Side-chain replacements in a minibinder against a fungal protein

The target was a fungal ribosomal protein/NADH dehydrogenase domain-containing protein.

Target sequence: MRRSSTIDCQPSSPNSTTTMASRAIPKAVRELRLHLCQSGQGSAGARQYLVQNYAAIKSANPETPFLVREASGVPARLYARFERGLERSVDLEGASAADVEKRVSQLLSS

Starting binder sequence: SWEEIFRLYFGPFEKRRPTRAKIMMNAMREIIEKGGKNAKAAAYKKFRLFYDMFEDKKEGQRLIDKFIDKVFQ

Co-folded model of the target and the binder:
């Protein structure tokens, strides 16, 4: 038995605790559209999420369009268009920034 | 200051679209704070990622380009 091979020294197994991994958008996602209200309480979490993460998401995924619509009275919702015309969406109204991040990750992994 | 220039080109936009304006201001602030010989090129590289946040992409690109040119003229 070889015991001295440090090549096989147990690296930490990959884990999903790193929030930076949630910035990667699957290649199957062709377009993101985020709708929200510029001042409404129901969009506050989505606005915070967007301010904190938009630049990082675009830097990591420059080829994926990420359209944003800020308009009065628009409920917070994210739309993802996939290959073959499939589109899914998730409600973000009333969610905190942390909940928004979770819902976005769940939408994109489906 | 670059903030005054931003307000000159994006003032009405900032009033109606404050979240997108804040994203752009945070990006320019970071570029200016870092500084360096290539700050203008860094600004163009960063801000072209933002073109698709605009409903009218051509107008957004035009305003962004004018803003960057003015800040670093």
């Amino acid at each position: 038995m070889r015991r001295s091979s440090t090549i096989d020294c147990q690296p930490s197994s990959p884990n999903s605790t790193t929030t930076m991994a949630s910035r990667a958008i699957p290649k199957a996602v062709r377009e993101l559209r985020l709708h929200l209200c510029q001042s409404g309480q129901g969009s506050a979490g989505a606005r915070q999420y967007l301010v904190q993460n938009y630049a990082a998401i675009k830097s990591a995924n420059p080829e994926t369009p990420f359209l944003v619509r800020e308009a009065s009275g628009v409920p917070a919702r994210l739309y993802a268009r996939f290959e073959r015309g499939l589109e899914r969406s998730v409600d973000l109204e009333g969610a905190s920034a942390a909940d928004v991040e979770k819902r976005v990750s769940q939408l994109l992994s489906s | 200051s670059w903030e005054e220039i931003f307000r000159l080109y994006f003032g009405p936009f900032e009033k109606r679209r404050p979240t997108r304006a804040k994203i752009m201001m945070n990006a320019m602030r970071e570029i200016i704070e870092k500084g360096g010989k290539n700050a203008k090129a860094a600004a163009y590289k960063k801000f072209r990622l933002f073109y698709d946040m605009f409903e009218d992409k051509k107008e957004g690109q035009r305003l962004i380009d004018k803003f960057i040119d003015k800040v670093f003229q």

Every structure and binding outcome here is a prediction from a modeled interface, and none was measured.

The first round made L49F in the binder's third helix, where leucine lay against target K58, S59 and P62. Carrying L49F, the modeled complex appeared less stable than that of the parent sequence, meaning the best design so far. The ring kept K58 and S59 but lost P62, and binder D52 lost its hydrogen bond to the target backbone. The extra bulk probably shifted the helix.

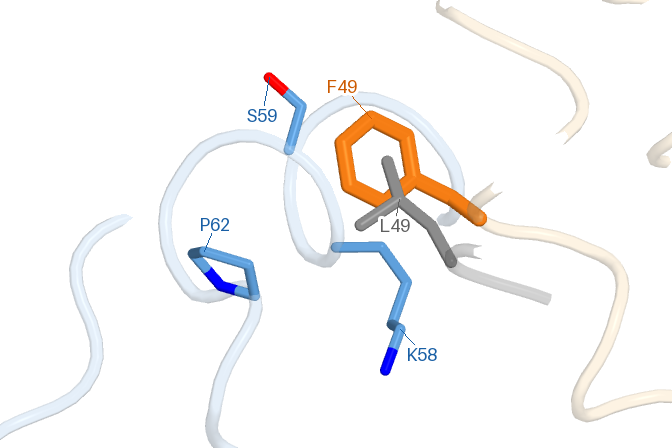
L49F beside target K58, S59 and P62, with the old side chain gray, the new one orange and target residues blue. The close-ups each come from a single predicted structure, whose polar contacts are dashed; the description keeps to bonds found in a majority of the models.

I23F replaced a second-helix isoleucine nestled against target L50, V51 and Y54. The prediction was that it weakened binding greatly. The binder could not be placed reliably, so there were no new contacts to read, but a rigid ring may have been too large for this hydrophobic patch.

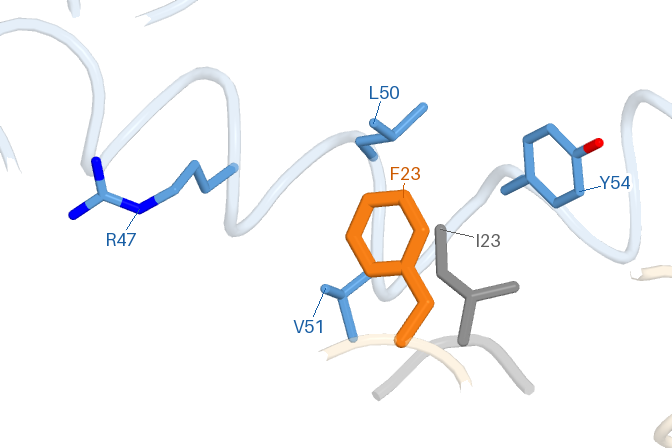
I23F with target R47, L50, V51 and Y54.

D52L replaced a third-helix aspartate that formed a salt bridge with target K58, hydrogen-bonded to Y54 and the F66 backbone, and rested on P65 and F66. With D52L, the binder's predicted hold loosened sharply. Leucine touched only target P65, probably too little packing to repay the lost polar bonds.

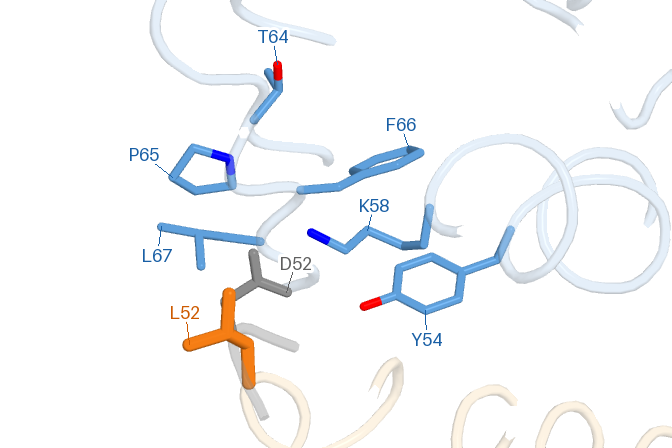
D52L among target Y54, K58, P65, F66 and L67.

D52V put a short, branched side chain in place of the same aspartate, with its bonds to target Y54, K58 and F66. Computed affinity turned out much lower. Valine only grazed Y54 and K58, and binder R20 lost its salt bridge to target E70, suggesting that a poor fit here disturbed the wider interface.

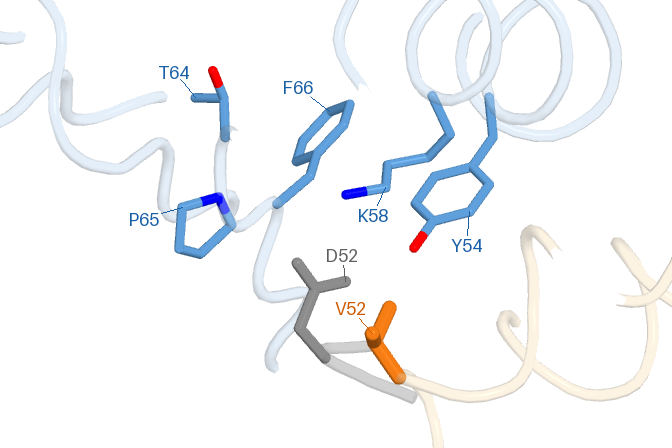
D52V among target Y54, K58, P65 and F66.

K46H changed a third-helix lysine that hydrogen-bonded to target S59. In predicted binding, the variant was severely impaired. Histidine made no lasting contact, and binder F50 came away from target A55. The shorter side chain probably lacked the reach of lysine.

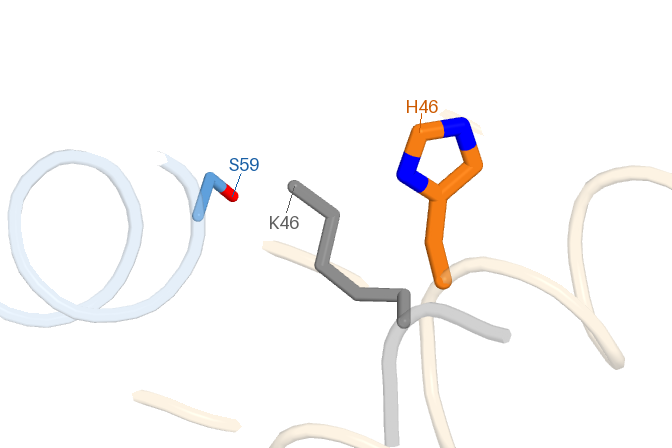
K46H near target S59.

M53L exchanged a third-helix methionine that leaned on target Y54. If this replacement were made, the prediction ran, binding would be improved. Leucine kept Y54 and added target V68, while binder D52 gained target L67. Its compact, less flexible side chain likely fitted better between the target's helix and strand. M53L entered the parent sequence, the first replacement to do so.

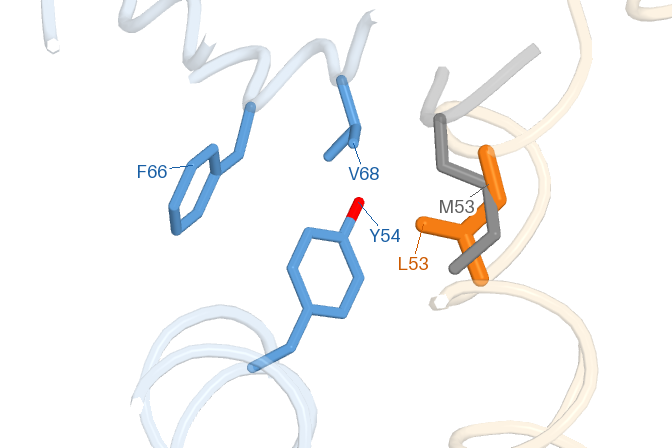
M53L with target Y54, F66 and V68.

L49Q placed a polar amide where leucine met target K58, S59 and P62. Carrying it, the modeled complex appeared less stable than that of the parent sequence. Glutamine gained a hydrogen bond to S59 but, like phenylalanine, lost P62. Nonpolar contact with that proline may have been worth more than a bond that water could also supply.

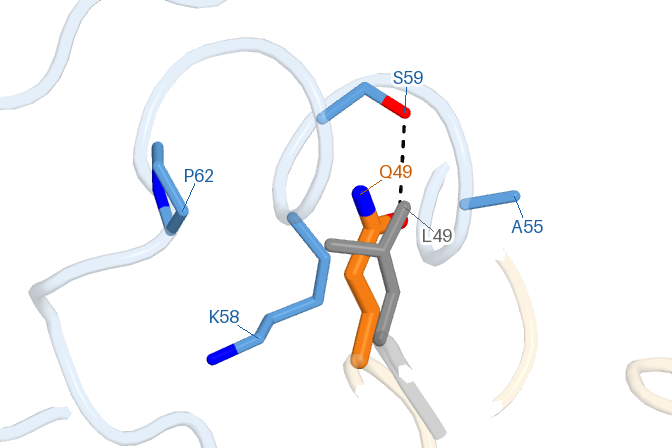
L49Q beside target A55, K58, S59 and P62.

R17N shortened an arginine that lay against target E70 from the loop before the binder's second helix. The computed verdict was that it strengthened binding. Asparagine hardly reached E70, so the contacts did not explain the gain, although asparagine often suits the turn leading into a helix. R17N joined M53L in the parent sequence.

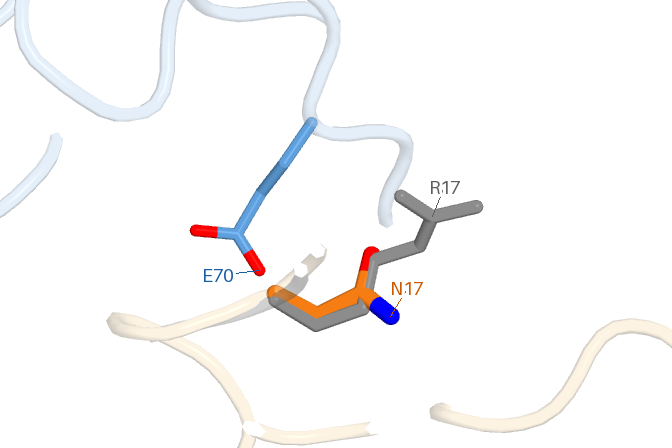
R17N near target E70.

L53I swapped the leucine touching target Y54 and V68 for its isomer. With L53I, the modeled hold on the target loosened. Isoleucine kept Y54 but missed V68, as methionine had. Branching closer to the backbone probably left it the wrong shape to span both.

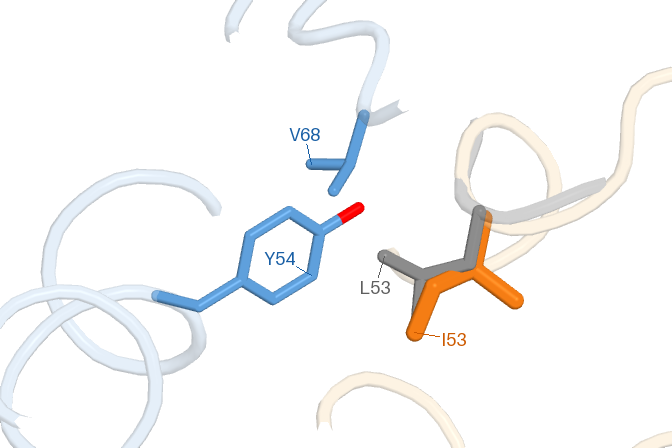
L53I with target Y54 and V68.

D52T returned to the aspartate, which now paired with target K58, hydrogen-bonded to the F66 backbone and touched F66 and L67. Predicted affinity following D52T turned out lower. Threonine hydrogen-bonded to target Y54 and the F66 backbone but lost the salt bridge and the packing. Hydrogen bonds alone seemed insufficient here.

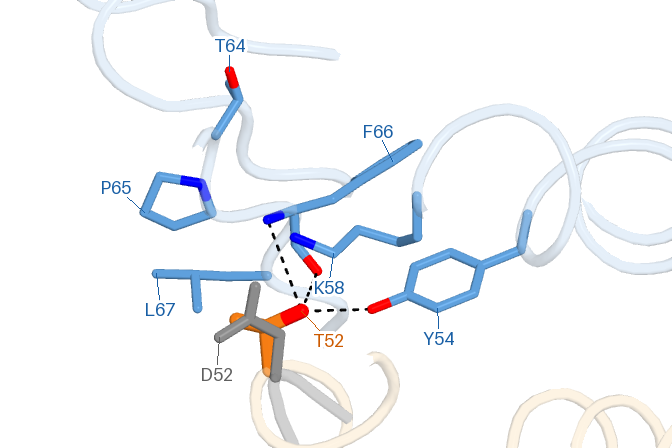
D52T among target Y54, K58, P65, F66 and L67.

F50Y added a hydroxyl to a third-helix ring resting on target Y54 and A55. As for binding, the variant was predicted to be essentially unchanged. Tyrosine kept both contacts, though some packing was lost elsewhere, including that of binder L53 on target V68. The hydroxyl apparently offered no net benefit, and the parent sequence kept F50.

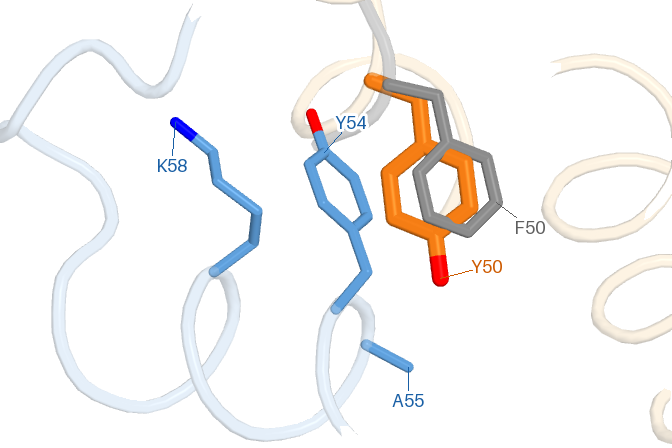
F50Y beside target Y54, A55 and K58.

D52W put the largest side chain in place of the aspartate that engaged target K58, F66 and L67. Were it made, binding would be expected to stay about the same. Tryptophan gave up the polar bonds and lay against target P65 and L67. Its broad face may have buried enough surface to compensate, where leucine and valine had not. The parent sequence kept D52.

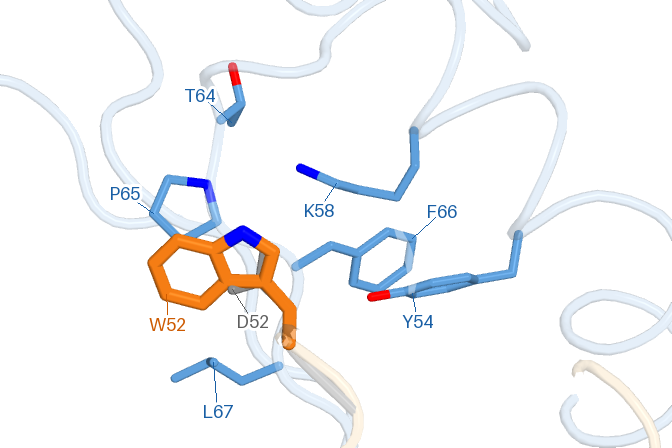
D52W among target Y54, K58, P65, F66 and L67.

R20A trimmed a second-helix arginine that touched target V68, hydrogen-bonded to its backbone, and held E70 through both a salt bridge and a main-chain hydrogen bond. Carrying R20A, the modeled complex appeared more stable than that of the parent sequence. Alanine kept only the main-chain bond to E70, while the backbone of binder R16 gained a hydrogen bond to target Q38. Alanine favors helices and has no long side chain to immobilize, which may have let this region settle more comfortably. R20A was carried forward.

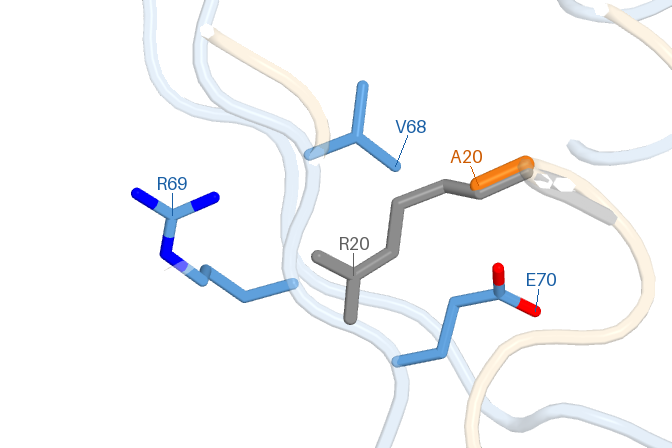
R20A with target V68, R69 and E70.

L53I was then tried in this updated parent sequence, where leucine still touched target Y54 and V68. The prediction was that it weakened binding. Isoleucine gained a main-chain hydrogen bond to target R69 but again lost V68, supporting the idea that reaching this valine mattered.

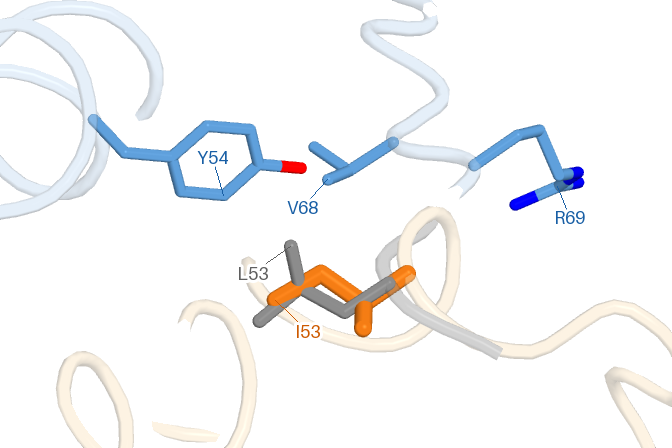
L53I with target Y54, V68 and R69.

R16K altered the first-helix residue whose backbone bonded to target Q38. With R16K, the binder's computed hold was about the same. Lysine made the same bond, as seemed reasonable for a contact that did not use the side chain. The replacement was not kept.

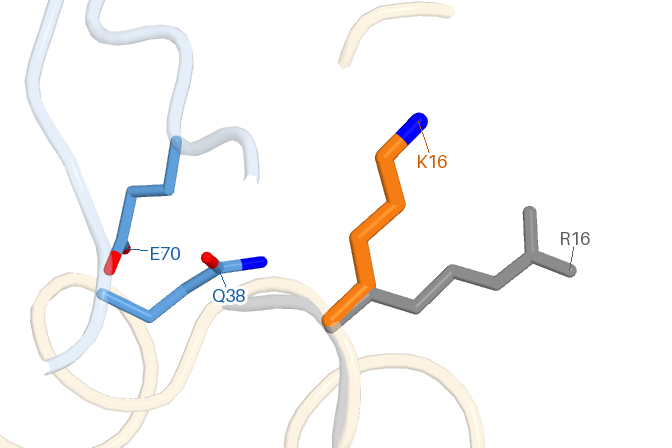
R16K near target Q38 and E70.

A20S added a hydroxyl to the alanine whose backbone bonded to target E70. Predicted affinity turned out roughly unchanged. Serine kept that bond and added a side-chain hydrogen bond to E70, perhaps only repaying the cost of taking both groups from water. Alanine stayed in the parent sequence.

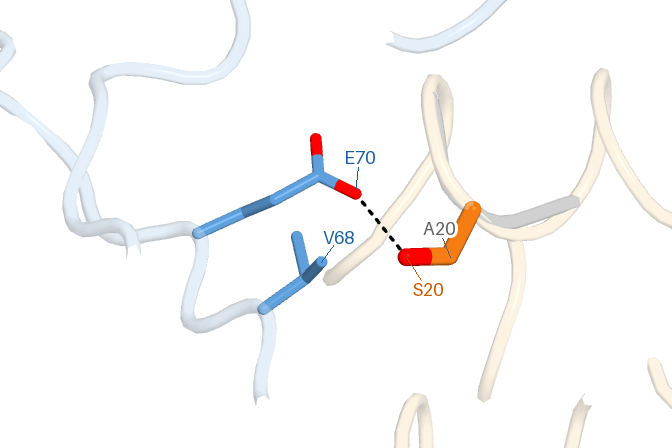
A20S with target V68 and E70.

D52F replaced the aspartate, which by then paired with target K58, touched P65, F66 and L67, bonded to the F66 backbone, and reached R69 through its own backbone. In modeled binding, the variant was about level with the parent sequence. Phenylalanine retained the R69 bond and, like tryptophan, covered P65 and L67, so aromatic packing again seemed to substitute for polar bonds. It was not adopted.

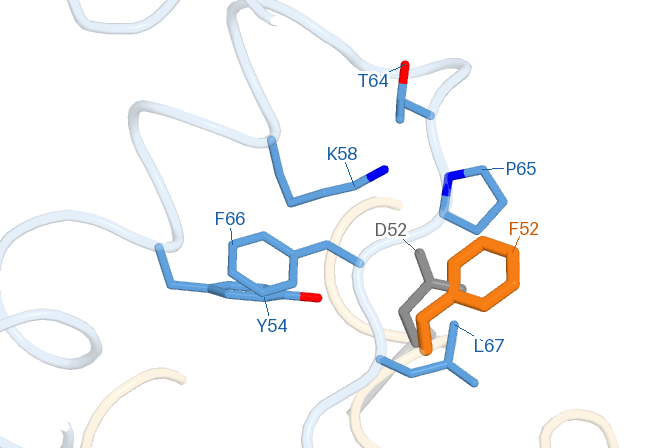
D52F among target Y54, K58, P65, F66 and L67.

The best design overall carried R17N/R20A/M53L. It was predicted to bind far better than the starting design, and its interface was modeled with confidence.

Final binder sequence: SWEEIFRLYFGPFEKRNPTAAKIMMNAMREIIEKGGKNAKAAAYKKFRLFYDLFEDKKEGQRLIDKFIDKVFQ

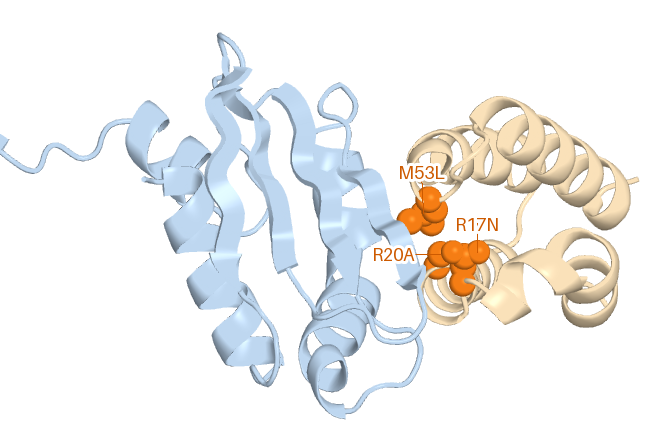
The whole final complex, with the target pale blue, the binder pale orange and the side chains that differ from the start as orange spheres.

For this target, the predictions favored a closely fitted hydrophobic center. That meant binder I23 against target L50, V51 and Y54, binder L49 reaching target P62, and binder L53 spanning target Y54 and V68. Either phenylalanine or tyrosine served at binder position 50, over target Y54 and A55. Around this center, they favored binder K46 reaching target S59, and at position 52 either an aspartate paired with target K58 or an aromatic ring covering target P65 and L67.

Near target E70, which binder T19 and the backbone of A20 held by hydrogen bonds, the predictions preferred small neutral residues to arginine: asparagine at binder position 17 and alanine or serine at 20. Position 16 accepted arginine or lysine. The binder choices they disfavored were phenylalanine at 23 or 49, glutamine at 49, histidine at 46, isoleucine or methionine at 53, and leucine, valine or threonine at 52.